# Optimizing an Antibody Fv Against a Winged Helix-Turn-Helix Domain

The target was a winged helix-turn-helix domain-containing protein from Pseudomonadota; domains of this family commonly bind DNA. The sequence used may be one domain of a longer protein.

Target sequence: MHHPKSTHSEAQRQRILEALRHRPQTSYDLRRLGCYQAPARVKELRDRLGYVITTDRITLVDRDGYTHPRAALYTLVSEPDGQRPQ

The site was built mainly from two stretches of β-strand, residues 52 to 61 and 73 to 77, with nearby loops contributing Arg23, Pro24, Arg70 and Arg84. It mixed hydrophobic side chains (Val52, Ile58, Leu73, Leu76, Val77) with charged ones: Asp56 and Glu79 were acidic, while Arg23, Arg57, Arg70 and Arg84 were basic. Exposed strand backbone offered further hydrogen-bonding partners.

The binder was an antibody Fv, with its heavy chain called HC and its light chain LC. Residues are numbered sequentially along each chain.

Starting Fv: VH: QVQLQQSGPGLVKPSQTLSLTCGISGDSSSSDFYFLNWLRQSPSRGLEWLGRTLNYIGGSNDYAVSMKSRITINPDTSRNQFSLQLNSVTPEDTAVYYCARQYLGIGGTPGRPLEVWGRGTLVTVSS VL: QSVLTQPPSASGTPGQRVTISCSGSSSNIGDGNVNWYQQVPGKPPKLLIYYNYLRPSGVSDRFSGSKSGTSASLAISGLQSEDEADYYCEALDDSTAATVFGGGTKLTVL

Modelled complex:
Amino acid sequence: MHHPKSTHSEAQRQRILEALRHRPQTSYDLRRLGCYQAPARVKELRDRLGYVITTDRITLVDRDGYTHPRAALYTLVSEPDGQRPQ
Amino acid sequence: QVQLQQSGPGLVKPSQTLSLTCGISGDSSSSDFYFLNWLRQSPSRGLEWLGRTLNYIGGSNDYAVSMKSRITINPDTSRNQFSLQLNSVTPEDTAVYYCARQYLGIGGTPGRPLEVWGRGTLVTVSS
Amino acid sequence: QSVLTQPPSASGTPGQRVTISCSGSSSNIGDGNVNWYQQVPGKPPKLLIYYNYLRPSGVSDRFSGSKSGTSASLAISGLQSEDEADYYCEALDDSTAATVFGGGTKLTVL
């Protein structure tokens, strides 16, 4: 598995954004999309890039019937305006 | 303009099941994603969250710890409704019951407040 | 016995500033956001403040919210008689995945 280091986190952030634009995503949803460090990427989107993303805790039952309490659910509420300091 | 319309009996006998339904109307949103909540309010306990369901993930229910053994919340997306069933009621379950909705998605409110509330249904548990 | 702690009552005279506190823990207010609701007798609660400090459309800028550590505060400036109501704080508790409320504060305008 080979990714350029300078774009690896950016590629994951873009994948997360594309998914969130369609619907809220659990941490399990994002892992199935190849985003294993979703909490860190969401924090970057929120804290550094100005995205408004809420995090909730929900109970999920996986395909094997196991219950995962307090799973993260991420919701994209708004995206930053087109003018960003950087 | 989303409205929540509650229905169900106002009087329930002890040991029976309290059943309430909340219908959702006026939804012009392009999103189908929301939490559907039940709450209650009494003079002795104030405002109390009972539980919620997520409308698009089956089996994603969260309940107050004190209610887990007696409560069921079921979405009915085909009728745009969701229900509360509370088993084995006692007079201490007498309260005004509310349904409330939290919108999830673009254009919503951050922090996911309980944005839309039903008018409330007084349920008295008495012989 | 609410998870979040509020004073049971508060009072002020017209024109004064009143604050209502809400105390929680690291698993609710500390890690999350606080919402505030106003309830007039006979009606359901109405959203007053969300995301710690934001106001919905139609809510006066006399209402403001803040959060510090595991505590939150609602401030009402220029107190008016119509502000007489019950006020509740609310947060998500991560440890239980539960929505938790304060016990409510009855505000009296003297």

In the starting model, HC Phe33 and Phe35 packed on target Arg23, Pro24, Asp56 and Ile58. HC Ile106 and Gly107 paired backbone to backbone with target Leu76 and Val77, HC Arg112 formed a salt bridge with Asp56, and LC Asp94 formed one with Arg57.

The structures and the affinity outcomes were all computed; nothing here was measured. Each mutant was compared with the parent, meaning the best design so far, and replaced it only if its predicted affinity was higher.

## 1. HC Ser60 to Leu and LC Leu92 to Asn

This mutant combined a mutation in CDR-H2 with one in CDR-L3. Its predicted affinity was much lower, and the parent was kept. HC Ser60 had hydrogen-bonded to the backbone of target Thr59; Leu60 instead packed on Ile58 and Leu60 of the target. LC Leu92 had packed on Asp56, whereas Asn92 made only slight contact with Arg57. The backbone pairing of HC Ile106 with Leu76 also disappeared. Leucine cannot replace serine's side-chain hydrogen bond, which may have contributed, but the two mutations were not separated.

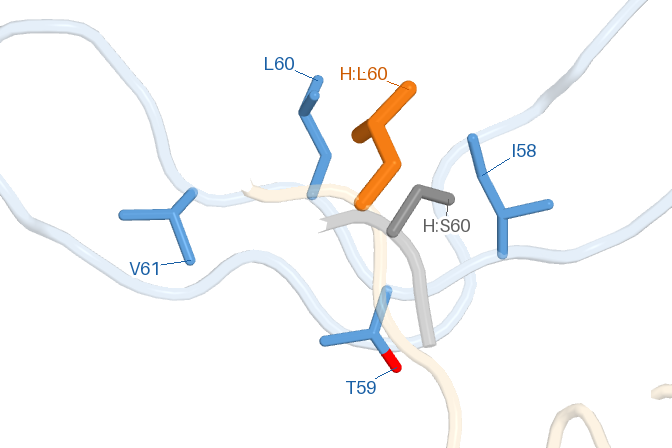
HC Ser60 to Leu near target residues Ile58, Thr59, Leu60 and Val61, with the old side chain gray, the new one orange and the target blue. Here and below, any dashes link polar atoms that lie close in one sampled model; a bond that most other predictions lack is treated as absent in the text.

## 2. HC Ile106 to Tyr and HC Thr109 to Ala

Both mutations lay in CDR-H3. Together they were predicted to be beneficial, and this mutant became the parent. Ile106 had packed on target Arg21 and Leu76. Tyr106 packed on Leu76, Val77, Glu79 and Arg84, and hydrogen-bonded to Glu79 and Arg84. Residue 109 grazed Val77 before and after. A plausible reason is that tyrosine, both aromatic and polar, suited a patch where hydrophobic and charged residues meet, though the contribution of Ala109 was not isolated.

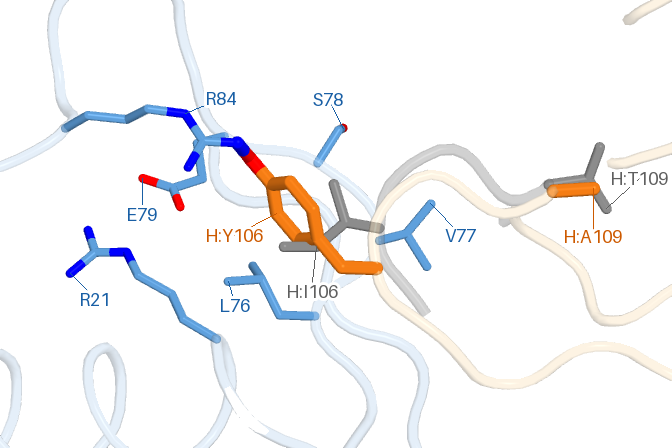
HC Ile106 to Tyr and HC Thr109 to Ala near target residues Arg21, Leu76, Val77, Ser78, Glu79 and Arg84.

## 3. HC Tyr106 to Asp and HC Arg112 to Gln

Here the new Tyr106 was replaced along with Arg112, also in CDR-H3. The pair was predicted to be strongly deleterious, so the parent stood. In the parent, Tyr106 reached Leu76, Val77, Glu79 and Arg84, while Arg112 packed on target Thr54, Asp56 and Thr75, with a salt bridge to Asp56 and a hydrogen bond to Thr75. The mutant's binding pose could not be modelled with confidence, so its new contacts are unknown. Glutamine is uncharged and could not have kept the salt bridge, a likely part of the loss.

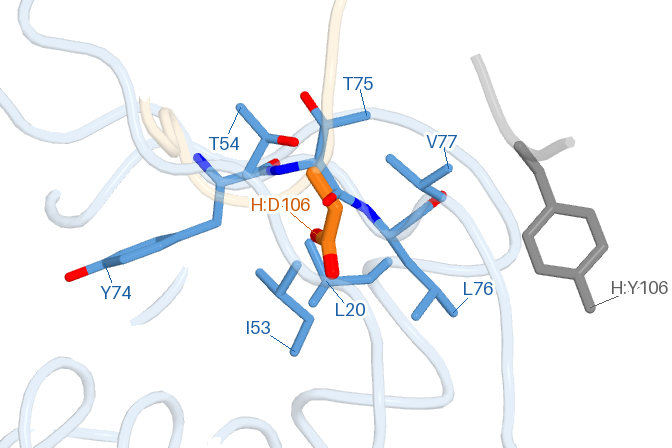
HC Tyr106 to Asp, laid onto the parent's pose, near target residues Leu20, Ile53, Thr54, Tyr74, Thr75, Leu76 and Val77.

## 4. HC Leu104 to Gln

This single mutation in CDR-H3 gave a much lower predicted affinity, and the parent was retained. Leu104 had touched target Pro24, Leu73 and Thr75 only lightly. No reliable pose emerged for Gln104. Exchanging a hydrophobic side chain for a polar one beside Pro24 and Leu73 may have been unfavorable, but such light contacts do not fully explain so large a drop.

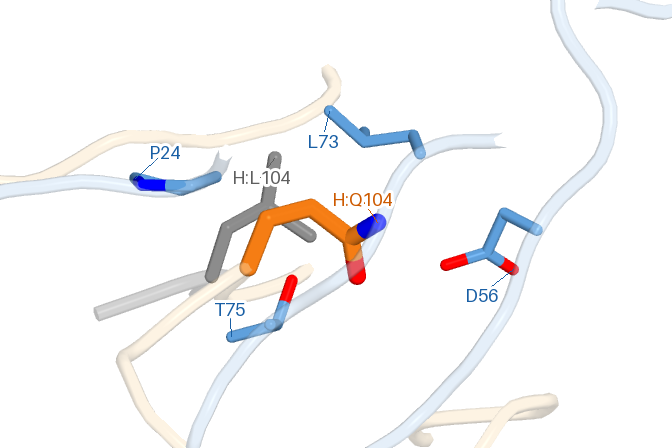
HC Leu104 to Gln, laid onto the parent's pose, near target residues Pro24, Asp56, Leu73 and Thr75.

## 5. HC Phe33 to Gln and HC Pro110 to Tyr

One mutation fell in CDR-H1 and the other in CDR-H3. Predicted affinity dropped sharply, leaving the parent unchanged. Phe33 had packed on target Arg23 and Pro24, and Pro110 on Val77. The model did not place the mutant dependably, so neither replacement could be assigned contacts. Loss of the aromatic ring at position 33 is one possible cause; the larger side chain at position 110 is another.

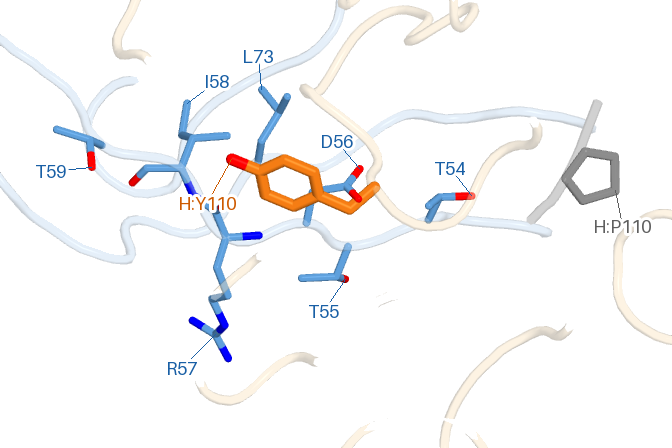
HC Pro110 to Tyr, laid onto the parent's pose, near target residues Thr54, Thr55, Asp56, Arg57, Ile58, Thr59 and Leu73.

## 6. HC Phe35 to Gly and HC Gly105 to Tyr

This mutant removed a large side chain from CDR-H1 and added one to CDR-H3. It was predicted to be strongly deleterious and was not carried forward. Phe35 had packed on target Asp56 and Ile58; Gly105 had made marginal contact with Thr75 and Leu76. The mutant's pose was too uncertain to interpret. Glycine has no side chain with which to replace the packing of Phe35, which probably hurt, although the bulk added at position 105 may also have mattered.

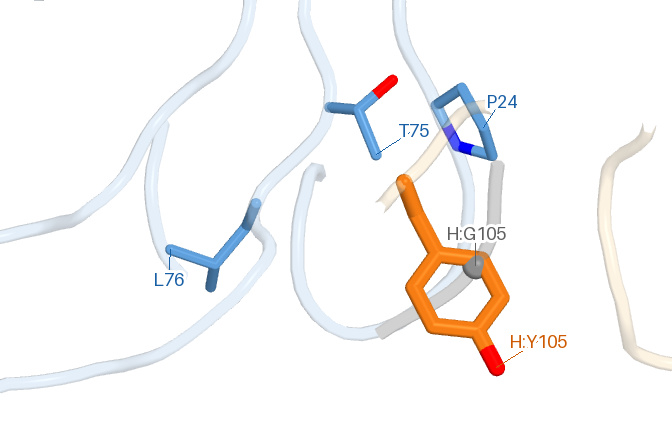
HC Gly105 to Tyr, laid onto the parent's pose, near target residues Pro24, Thr75 and Leu76.

## 7. HC Pro110 to Tyr and HC Arg112 to Asn

Both mutations were in CDR-H3. The predicted affinity was lower, and the parent remained in place. Tyr110 gained a broad set of contacts, packing on target Leu76, Val77, Ser78, Glu79, Arg84 and Pro85 and hydrogen-bonding to the backbone of Gln83. Asn112, however, held no stable contact, so the salt bridge to Asp56 was gone. The binder also shifted, and Tyr106 lost its packing on Leu76 and Val77 and its hydrogen bond to Glu79. The uncharged Asn112 may have cost more than Tyr110 gained, but the mutant cannot apportion the effect.

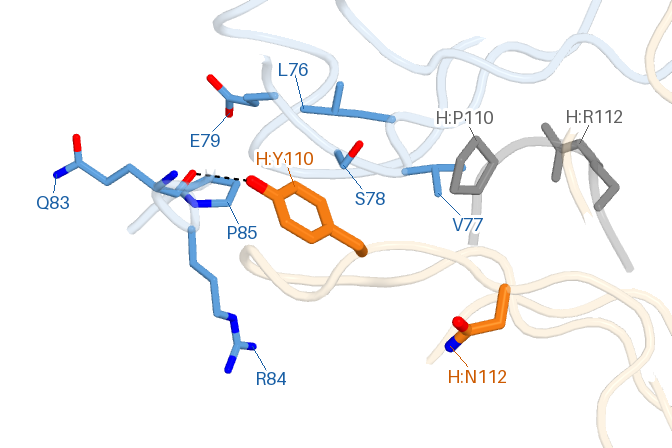
HC Pro110 to Tyr and HC Arg112 to Asn, with the old binder laid onto the new pose, near target residues Leu76, Val77, Ser78, Glu79, Gln83, Arg84 and Pro85.

## 8. HC Tyr106 to Leu and LC Leu92 to Trp

These mutations, in CDR-H3 and CDR-L3, were predicted to be neutral together, and the parent was kept. Leu106 still packed on target Leu76 and paired with its backbone, but lost tyrosine's contacts with Val77, Glu79 and Arg84. LC Trp92 brushed Arg57 where Leu92 had brushed Asp56. Elsewhere, HC Leu104 gained packing on Pro24, while LC Asp94 lost its salt bridge with Arg57. These gains and losses may have offset one another.

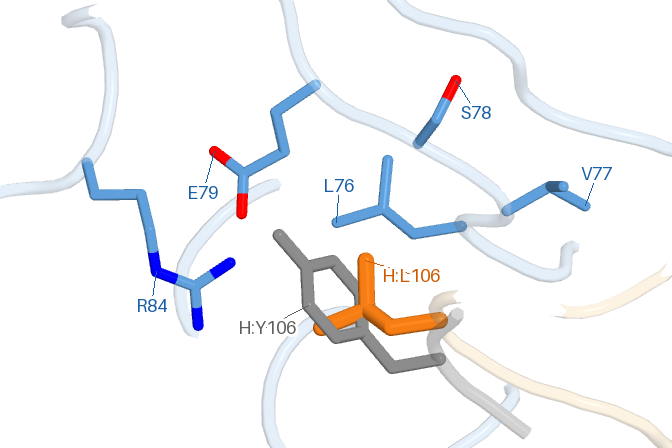
HC Tyr106 to Leu near target residues Leu76, Val77, Ser78, Glu79 and Arg84.

## 9. LC Leu92 to Gln

This mutant carried one mutation, in CDR-L3. Its predicted affinity was higher, and it became the parent. Leu92 had lightly touched target Asp56; Gln92 lightly touched both Asp56 and Arg57. Glutamine's polarity may suit these charged neighbors. Even so, the contacts do not clearly account for the gain, because LC Asp94 lost its salt bridges with Arg57 and Arg70 while newly packing on Arg57.

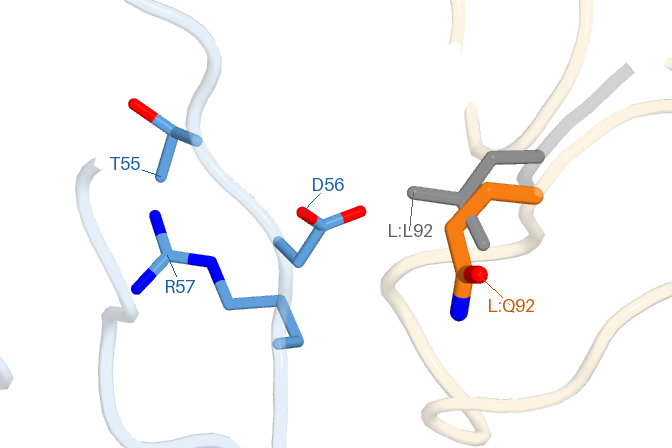
LC Leu92 to Gln near target residues Thr55, Asp56 and Arg57.

## 10. HC Leu54 to Phe and HC Gly59 to Ala

Two CDR-H2 positions were changed. The combination was predicted to be beneficial and was adopted as the parent. Leu54 had packed on target Leu73, while Phe54 packed on both Leu73 and Ile58. Ala59, like Gly59, made only minor contacts with the strand. Nearby, HC Tyr56 gained hydrogen bonds to Arg23 and to the backbone of Pro24, and packed on Thr26. The larger hydrophobic surface of phenylalanine is a reasonable explanation, though Ala59 was not tested separately.

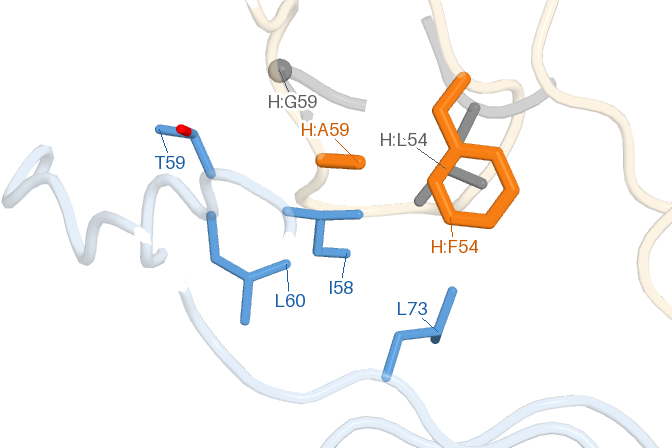
HC Leu54 to Phe and HC Gly59 to Ala near target residues Ile58, Thr59, Leu60 and Leu73.

## 11. HC Gly108 to Tyr and HC Ala109 to Val

Both mutations enlarged side chains in CDR-H3. Predicted affinity was lower, so the parent was unchanged. All four residues, old and new, made only glancing contact with target Val77. The added bulk thus brought no visible new contact, and the interface offers no clear reason for the decline.

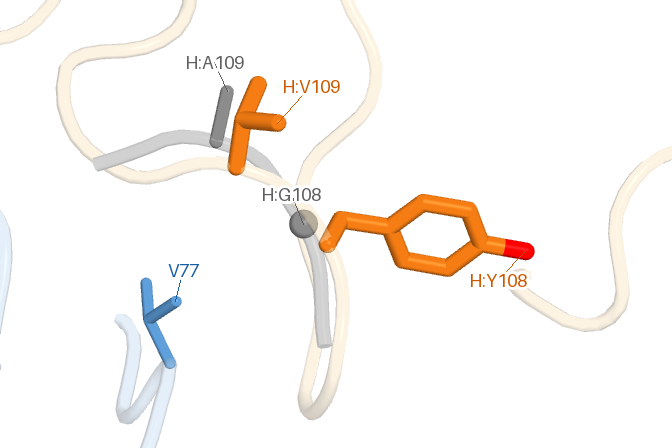
HC Gly108 to Tyr and HC Ala109 to Val near target residue Val77.

## 12. HC Ala59 to Lys and HC Ser60 to Val

These neighboring mutations lay in CDR-H2. They were predicted to be strongly deleterious, and the parent was retained. Ser60 had paired through its backbone with target Thr59; Val60 packed on Ile58 instead. Lys59 gained a backbone hydrogen bond with Val61, but HC Gly58 lost its own bond to that residue. HC Phe35 gained packing on Leu73 as HC Tyr56 lost it. The disturbed backbone pairing may have contributed, without showing which mutation was responsible.

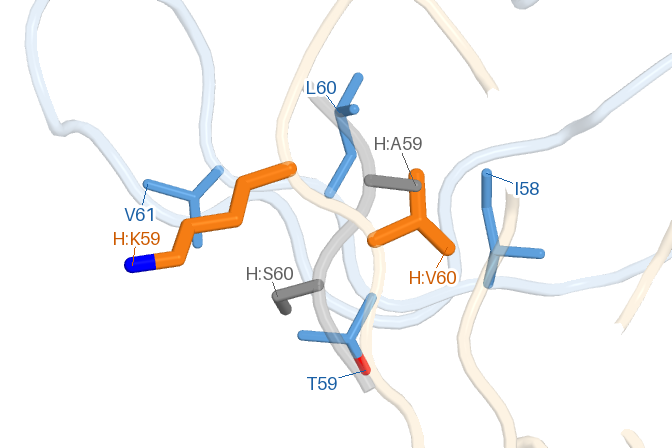
HC Ser60 to Val and HC Ala59 to Lys near target residues Ile58, Thr59, Leu60 and Val61.

## 13. HC Gly105 to Asp and HC Tyr106 to Phe

This CDR-H3 mutant had a much lower predicted affinity and did not replace the parent. Asp105 kept the same light contacts with target Thr75, Leu76 and Val77 that Gly105 had made. Phe106 packed on Leu76, Val77, Ser78 and Glu79, but the parent's backbone hydrogen bond between Tyr106 and Leu76 was lost. That loss may have mattered, yet packing was preserved, so the contacts only partly explain the size of the drop.

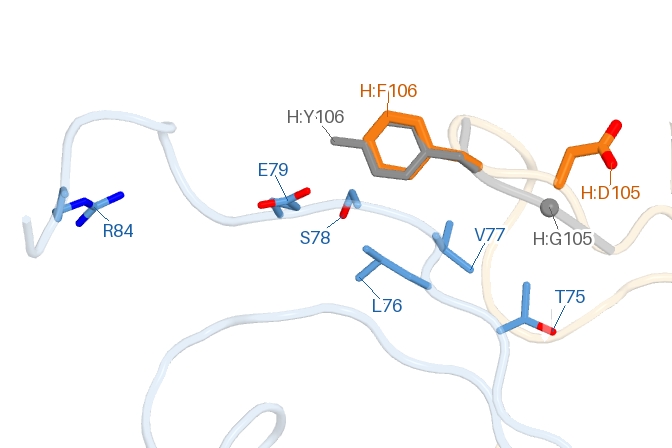
HC Tyr106 to Phe and HC Gly105 to Asp near target residues Thr75, Leu76, Val77, Ser78, Glu79 and Arg84.

## 14. HC Leu104 to Thr and LC Gln92 to Arg

One mutation was in CDR-H3 and the other in CDR-L3. The pair was predicted to be deleterious, and the parent stayed. Thr104 gained a hydrogen bond to target Thr75, whereas Arg92 lost the packing that Gln92 had made on Asp56. HC Asp62 also lost contacts with Ile58 and Thr59, and HC Pro110 no longer packed on Val77. Threonine's smaller hydrophobic surface may have been a handicap, but the effects of the two mutations remained entangled.

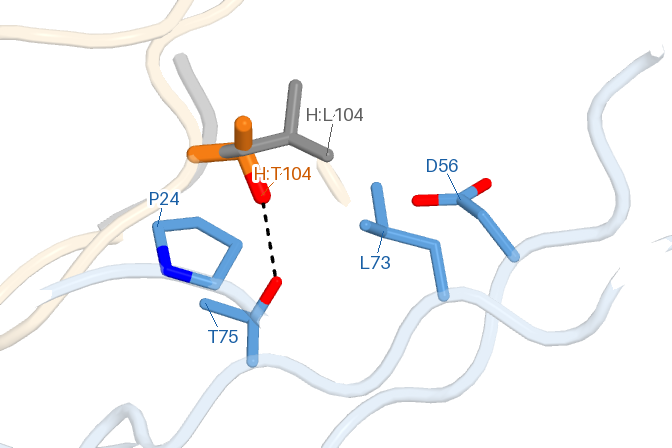
HC Leu104 to Thr near target residues Pro24, Asp56, Leu73 and Thr75.

## 15. HC Phe54 to Trp and HC Pro110 to Asp

This mutant changed CDR-H2 and CDR-H3. Predicted affinity was much lower, and the parent was kept. Trp54 still packed on target Ile58 and Leu73, as Phe54 had. Pro110 had packed on Val52 and Val77, but Asp110 held no lasting contact. HC Tyr56 also lost its hydrogen bonds to Arg23 and the backbone of Pro24. A charged aspartate is poorly suited to a hydrophobic patch, a likely factor, though Trp54 cannot be cleared of blame.

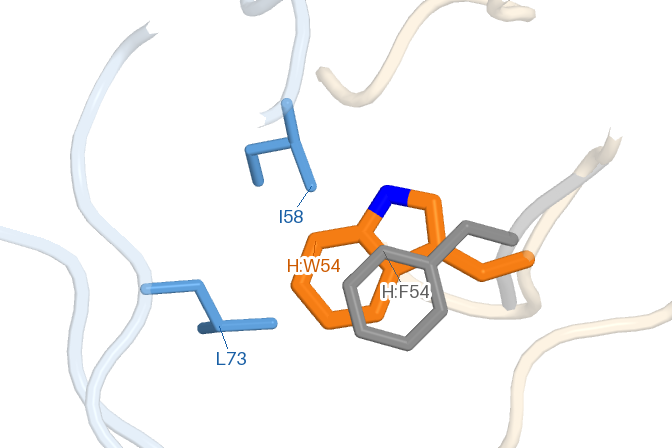
HC Phe54 to Trp near target residues Ile58 and Leu73.

## The final design

The best design was the parent left standing after the last mutant. It combined HC Leu54 to Phe, Gly59 to Ala, Ile106 to Tyr and Thr109 to Ala with LC Leu92 to Gln. Its predicted affinity was much higher than that of the starting Fv, and its interface was modelled with confidence.

Final Fv: VH: QVQLQQSGPGLVKPSQTLSLTCGISGDSSSSDFYFLNWLRQSPSRGLEWLGRTFNYIGASNDYAVSMKSRITINPDTSRNQFSLQLNSVTPEDTAVYYCARQYLGYGGAPGRPLEVWGRGTLVTVSS VL: QSVLTQPPSASGTPGQRVTISCSGSSSNIGDGNVNWYQQVPGKPPKLLIYYNYLRPSGVSDRFSGSKSGTSASLAISGLQSEDEADYYCEAQDDSTAATVFGGGTKLTVL

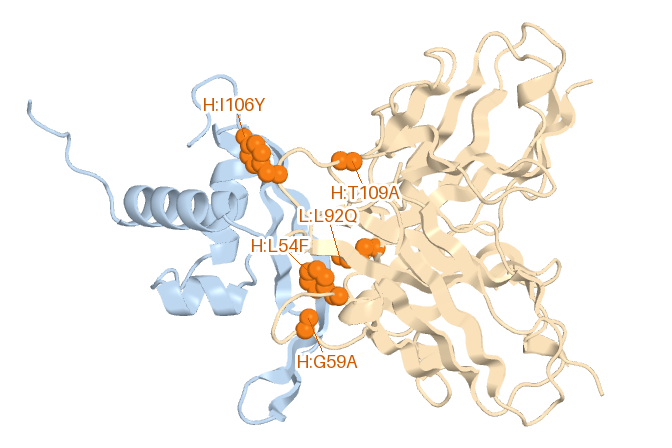
The whole final complex, with the target pale blue, the binder pale orange and the side chains that differ from the start shown as orange spheres.

## What this target wants from a binder

The predictions favored hydrophobic and aromatic side chains from HC over the target's Pro24, Ile58 and Leu73. Phe33, Phe35 and Phe54 filled this role in the final model, with Tyr56 adding hydrogen bonds to Arg23, Asp29 and the backbone of Pro24. Position 104 also appeared to need a hydrophobic residue: glutamine alone was strongly deleterious, and threonine fared poorly in a pair.

Along the strands, the predictions favored preserving the backbone pairing of HC Gly58, Ser60, Tyr106 and Gly107. Both hydrophobic replacements of Ser60 accompanied large losses, always alongside another mutation. At position 106, tyrosine arrived with a gain, but leucine was neutral in a pair, so tyrosine was not shown to be essential. Aspartate and phenylalanine there appeared only in much weaker pairs.

HC Arg112 was best left as a positive charge facing Asp56; both uncharged replacements came in weaker mutants. Pro110 was best kept against Val52 and Val77, since neither tyrosine nor aspartate succeeded there, although each was tested with a partner. On LC, glutamine at position 92 was the one clearly isolated improvement, while Asp94 and Ala97 packed on Arg57.

The mutations to avoid, on these predictions, are polar replacements at HC Leu104 and, more tentatively, loss of the CDR-H1 aromatics, loss of charge at Arg112, and added bulk or charge in the glycine-rich part of CDR-H3.